Changing an antibody Fv against a CoA-binding domain-containing protein

Target sequence: MSILVNKFSKIIVQGFTGKEGSFHSKKMISYGTPIIGGVTPGKGGKTHLGKPVFNTVEEAVKKLNANVSIIFVPPMFAYDAIIESIDSGIKIIVCITEGIPISDMLKIKNYINFKKK

Starting Fv, numbered sequentially along each chain (residues not marked VH or VL below are the target's): VH: DVQLQESGPSLVKPSQTLSLTCSVTGDVDKIHSVSWIRKFPGNRLEYMGYVNYKGHTRYNPSLKSRISITRDTSKNQYYLDLNSVTTEDTATYYCANLELEYWGQGTLVTVSA VL: DIVLTQSPATLSVTPGNSVSLSCRASQSLSYYLHWYQQKSHESPRLLIKYADERESGIPSRFRGRGRGTRFRLSINSVETEDFGMYFCQQLQQFPATFGGGTKLEIK

Here is the predicted structure of the unmutated complex.
């Protein structure tokens, strides 16, 4: 049993329509993971893998009450994607993207500490 | 169909601030974050930075504290300020979405005494 | 910053012939590389995403391939509308960086 995912999780995927996002979301949905939608800028209003796509995390939180985000965006965009989820009130962020620069991860950690105070 | 259009002065004097506007029209819902890119004489492209839909920015370290990117979401406009310009800042300036899929037509800015 | 080296700088070709353009990275990009076309007096046009995925509306004569540090863009049976500049761009690490370009010109 995963502490991050349970029957009450409302999970969205950032990078939902990309190569990695599509591949892994398809597997998670078939496993029974409660993926309720996704975020791909410019693709909002479309449907992907039977789930609604939004342009922003804020839209997904407002429309679907999402509380978990799983991130499959390219490494260059991972920093922005994580900050977007924090600012939109996502409770749990699972970043799958490999190769994120250490300096970006340090900036994210500092941002989280700033928001706590 | 979404369109981005750069506007601003075509000539700026050294030491002044270069200020450009990116106006987004048409299917504006496709654009939530805007990047600025410039192309120098000789075809070298440089990514300058972006502002996201929440107003967060990230800038190329090569521009240090000279660059500021801002937005006015009520006007669907995004702004670039580049301080203390020199002749080496002469370039064609483009705005684009964050993913660099939709580009404006570009505007040439010459920095000359 | 990740350096992208494109070769050749200029490629002269007769319409109908095929060409291959090279982009080499200073460190691994995995597959996080885009290709752009820029014709005279136009903005860059995205051709290929993520090394090998053609953007919507791009003719099938454009093919991308590669992974890691070596990438190629092939154009089969070049048409007169294909002449112009071609740039690669990496998405592995901020800031984005671009190659120096390859000019495709009529022989």

All structures and binding outcomes here are computed predictions, not measurements.

Trial 1. With VH aspartate 29 to leucine, VH tyrosine 50 to valine and VL phenylalanine 94 to tyrosine, predicted binding stays level. VH Leu29 gives up a backbone hydrogen bond to Asn55, the small VH Val50 no longer reaches Asp80, and VH Asn52 loses its bond to that aspartate. VL Tyr94 settles more closely against Met76, perhaps compensating. The starting design remains the current lead.

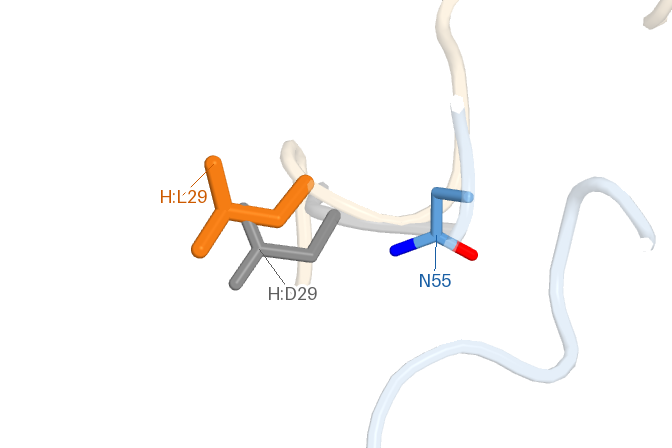
VH aspartate 29 to leucine beside Asn55, with the old side chain gray, the new one orange and the target blue. Throughout, dashed lines are the polar contacts of just the one model drawn; the text goes by what most predictions agree on, which may be fewer bonds.

Trial 2. Changing VH tyrosine 50 to aspartate and VH tyrosine 53 to asparagine is a step backward in predicted binding. VH Asp50 puts a negative charge beside Asp80, where a ring used to rest. VH Asn53 only grazes Thr56 and loses the tyrosine's packing and hydrogen bond with Glu84. Either could explain the decline.

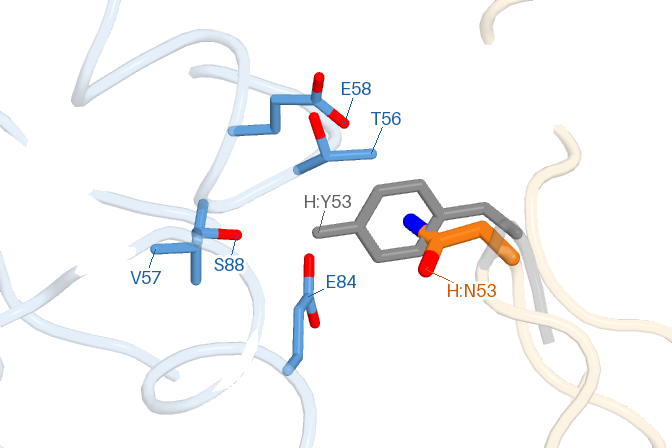
VH tyrosine 53 to asparagine, with Thr56, Glu58 and Glu84.

Trial 3. VH lysine 54 to asparagine, VH leucine 98 to isoleucine and VL tyrosine 50 to valine together leave modeled binding unmoved. The VH Lys54 salt bridge to Glu58 disappears, VH Ile98 still lies against Phe77, and VL Val50 touches Lys19 instead of Pro74. That salt bridge seems dispensable, unless new packing around Met76 and Lys19 masks its loss.

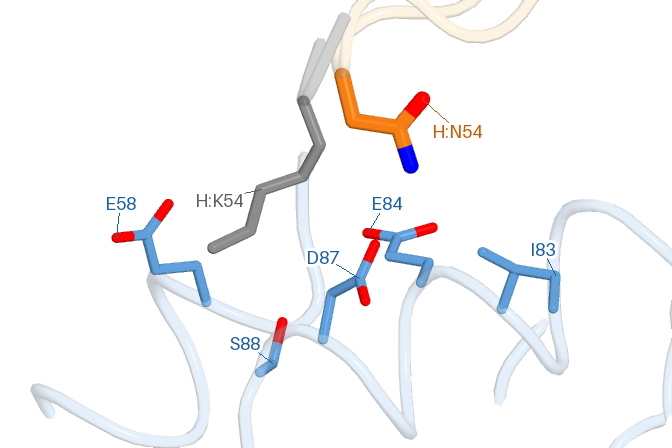
VH lysine 54 to asparagine, with Glu58, Ile83 and Asp87.

Trial 4. VH aspartate 29 to serine, set against the current lead, is a predicted tie. The backbone hydrogen bond to Asn55 survives, suggesting that the aspartate's charge adds little.

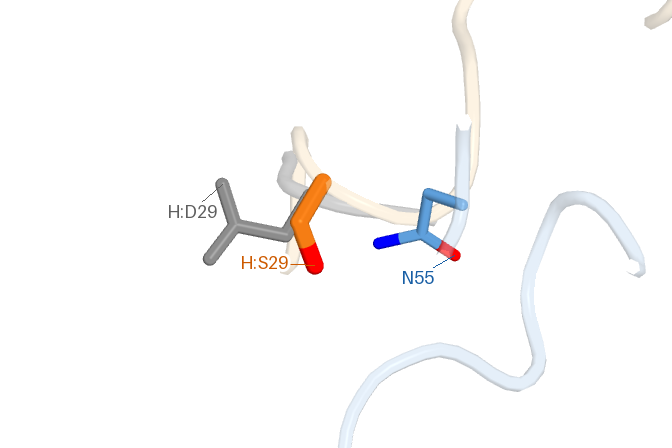
VH aspartate 29 to serine, beside Asn55.

Trial 5. Given VH tyrosine 50 to phenylalanine and VL leucine 91 to threonine, predicted binding drops. VH Phe50 still rests on Asp80, and VL Thr91 keeps both the main-chain bond to Met76 and the contact with Phe77. The losses lie elsewhere: VH Arg58 leaves Tyr79, VH Glu99 leaves Phe77, and VL Gln92 loses its bond to the Gly99 backbone. The contacts single out neither change.

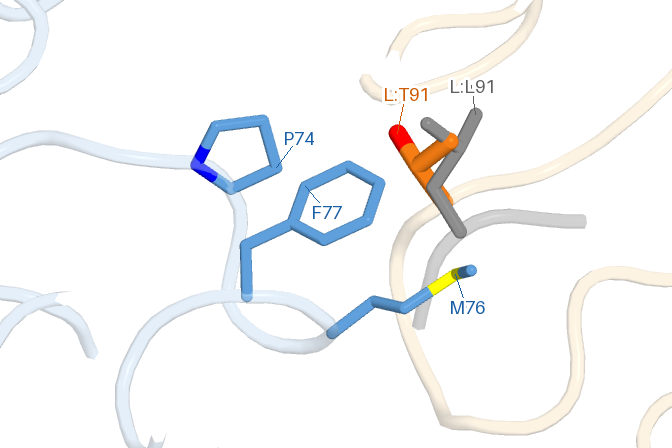
VL leucine 91 to threonine, with Pro74, Met76 and Phe77.

Trial 6. VH valine 34 to tryptophan improves on the current lead in predicted binding and is carried forward. Neither side chain makes a lasting contact with the target, and the VL Asp52 salt bridge to Lys19 and the VH His56 bond to Asp87 actually disappear. Contacts do not explain the gain; the larger ring may act indirectly by bracing CDR-H1.

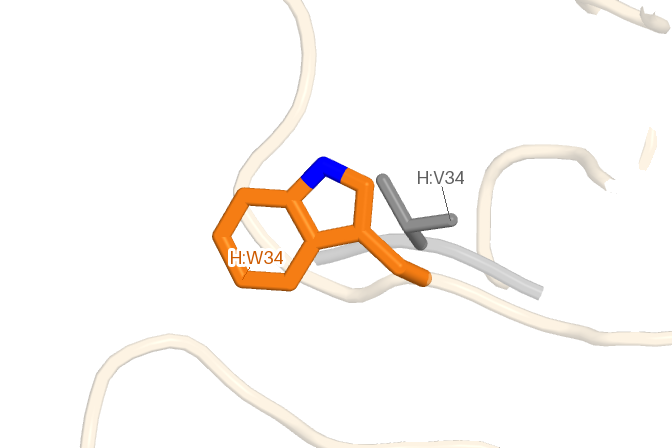
VH valine 34 to tryptophan, with no target residue near enough to draw.

Trial 7. VH lysine 30 to arginine, VH arginine 58 to tyrosine and VL tyrosine 32 to phenylalanine together impair predicted binding severely. VH Arg30 bonds to the Gly42 backbone but brings its charge near Lys46. VH Tyr58 gains a hydrogen bond to Asp80 while surrendering the salt bridge to Asp104. VL Phe32 still covers Pro74 and Pro75, so I suspect the VH changes, though neither is isolated.

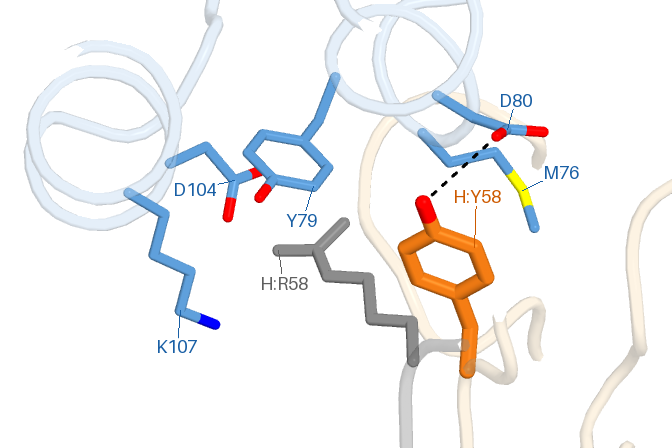
VH arginine 58 to tyrosine, with Tyr79, Asp80, Asp104 and Lys107.

Trial 8. Between VH leucine 98 to lysine and the current lead, the prediction is a draw. The lysine keeps the packing on Phe77 and turns a simple contact with Asp80 into a salt bridge. The cost of stripping water from the charges may cancel the benefit.

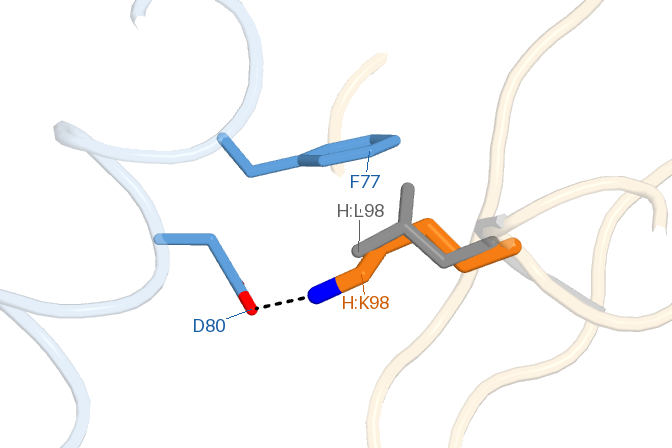
VH leucine 98 to lysine, with Phe77 and Asp80.

Trial 9. With VH asparagine 52 to lysine and VL tyrosine 32 to isoleucine, predicted binding falls sharply. Previously VH Asn52 bonded to Asp80 and VL Tyr32 lay over Pro74 and Pro75. The variant has no reliably modeled placement on the target, so its contacts cannot be read. Crowding by the longer lysine and loss of the ring are both plausible causes.

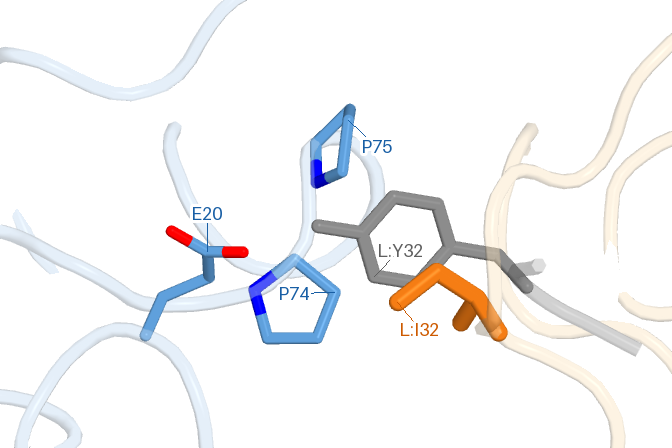
VL tyrosine 32 to isoleucine, with Glu20, Pro74 and Pro75.

Trial 10. Changing VH histidine 32 to proline and VL tyrosine 50 to leucine is a step forward in predicted binding, and this variant becomes the current lead. VH Pro32 keeps Thr56 and trades Asn55 for Pro41, while VL Leu50 lets go of Pro74. Nearby, VH Asp29, VH Lys30 and VH Tyr53 gain backbone hydrogen bonds with Asn55, Gly42 and Glu58, respectively. Proline may hold CDR-H1 in a suitable shape, but the pair shares the credit.

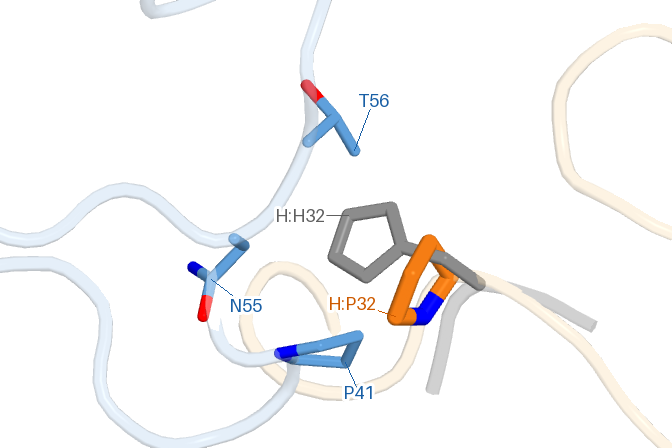
VH histidine 32 to proline, with Pro41, Asn55 and Thr56.

Trial 11. VH tyrosine 53 to arginine with VL tyrosine 31 to leucine merits a look, because it weakens predicted binding. VH Arg53 forms a salt bridge with Glu58 but loses the tyrosine's hydrogen bonds to Glu84 and the Glu58 backbone. VL Leu31 cannot hydrogen bond to Glu20. The new ion pair apparently does not repay those losses.

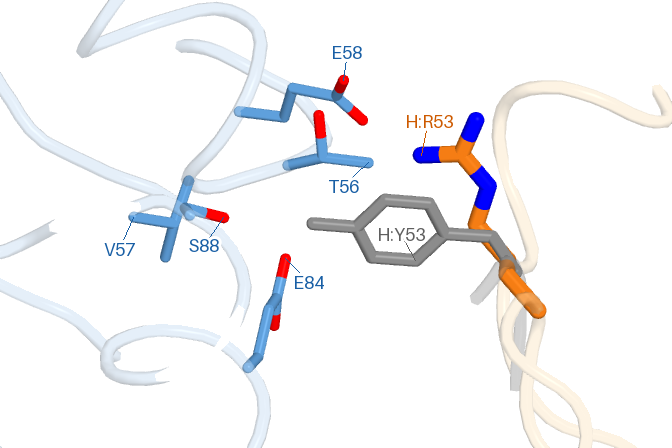
VH tyrosine 53 to arginine, with Thr56, Glu58 and Glu84.

Trial 12. Comparing VH tyrosine 50 to phenylalanine, VH leucine 98 to lysine and VL phenylalanine 94 to tryptophan with the current lead, the predicted advantage goes to the variant, which takes over. VH Phe50 now touches Phe77 as well as Asp80, VH Lys98 pairs with Asp80, and VL Trp94 lies against Met76, which the smaller ring only brushed. The lysine alone was neutral earlier and VH Phe50 appeared in a losing pair, so the tryptophan or the combination may be responsible.

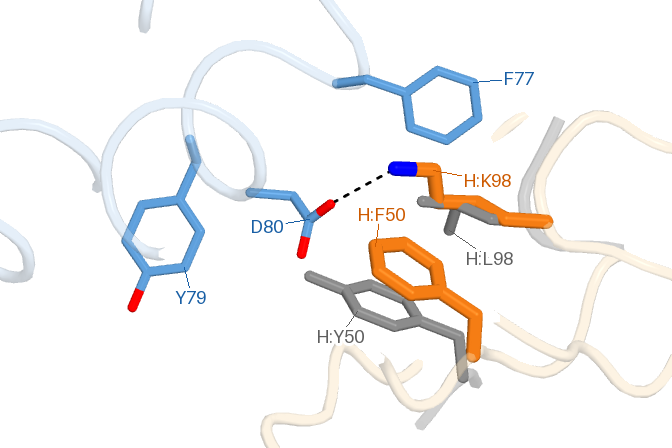
VH tyrosine 50 to phenylalanine and VH leucine 98 to lysine, with Phe77, Tyr79 and Asp80.

Trial 13. Given VH tyrosine 53 to phenylalanine and VH arginine 58 to proline, predicted binding declines. VH Phe53 keeps the ring's packing but, lacking the hydroxyl, loses both hydrogen bonds. VH Pro58 abandons Tyr79 and Asp104. The relief of moving a positive charge away from Lys107 is apparently too small to compensate.

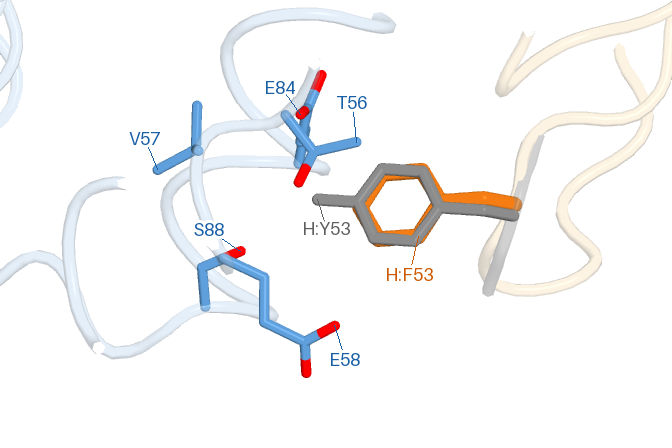
VH tyrosine 53 to phenylalanine, with Thr56, Glu58 and Glu84.

Trial 14. VH histidine 56 to arginine, VL tyrosine 32 to leucine and VL leucine 50 to tyrosine amount to neither gain nor loss in predicted binding. VH Arg56 keeps Ile83 and Tyr111 and turns the hydrogen bond with Asp87 into a salt bridge. VL Leu32 holds only Pro75, while VL Tyr50 leaves Lys19 for Pro74, possibly covering the gap. The current lead stands.

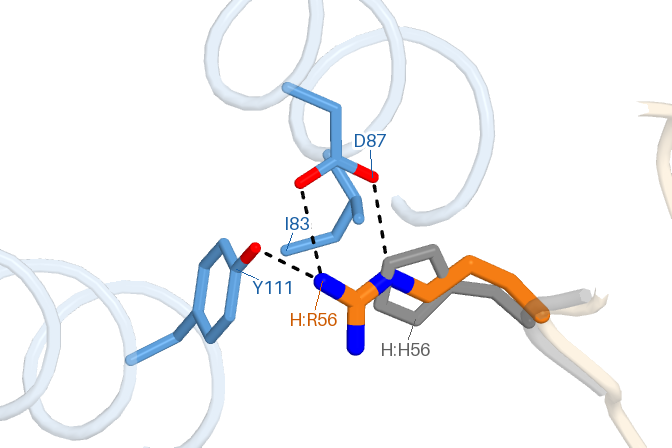
VH histidine 56 to arginine, with Ile83, Asp87 and Tyr111.

Trial 15. VH aspartate 29 to serine, VH histidine 56 to arginine and VL leucine 50 to tyrosine together do not shift predicted binding. VH Ser29 preserves the bond to Asn55, and VL Tyr50 again swaps Lys19 for Pro74. VH Arg56 pairs with Asp87 but also approaches Lys115, whose like charge may offset the attraction.

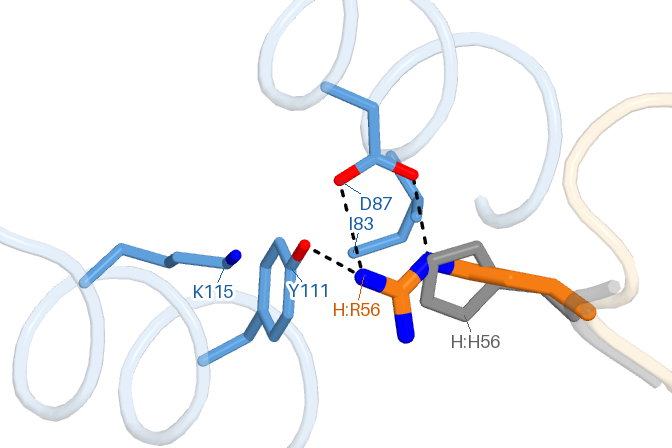
VH histidine 56 to arginine, with Ile83, Asp87, Tyr111 and Lys115.

The best design comes from trial 12, carrying VH Pro32, Trp34, Phe50 and Lys98 with VL Leu50 and Trp94. Its interface is confidently modeled, and its predicted binding is far better than the starting design's.

Final sequence: VH: DVQLQESGPSLVKPSQTLSLTCSVTGDVDKIPSWSWIRKFPGNRLEYMGFVNYKGHTRYNPSLKSRISITRDTSKNQYYLDLNSVTTEDTATYYCANKELEYWGQGTLVTVSA VL: DIVLTQSPATLSVTPGNSVSLSCRASQSLSYYLHWYQQKSHESPRLLIKLADERESGIPSRFRGRGRGTRFRLSINSVETEDFGMYFCQQLQQWPATFGGGTKLEIK

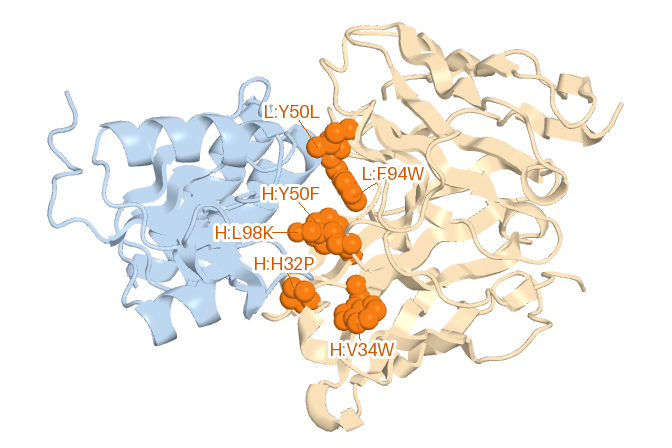
The final complex, with the target pale blue, the binder pale orange and side chains that differ from the start as orange spheres.

The predictions favor a binder that covers the nonpolar stretch from Pro74 to Phe77 with large side chains: VL Tyr32 on the prolines, VL Leu91 and VL Trp94 on Met76, and VH Phe50 on Phe77. Beside it, Asp80 accepts a lysine at VH 98, though that salt bridge alone brings no predicted gain.

Around this core, they favor tyrosine at VH 53, whose ring and hydroxyl engage Thr56, Glu58 and Glu84, and arginine at VH 58, spanning Tyr79 and Asp104. Every trial replacing either fares worse, although always with other changes present. VH 56 can present histidine or arginine to Ile83, Asp87 and Tyr111. In CDR-H1, VH Trp34 and probably VH Pro32 help, perhaps through loop shape, while VH 29 is tolerant.

The predictions argue against an acid facing Asp80, added positive charge near the target's lysines, and trading a well-seated, hydrogen-bonding tyrosine for a salt bridge.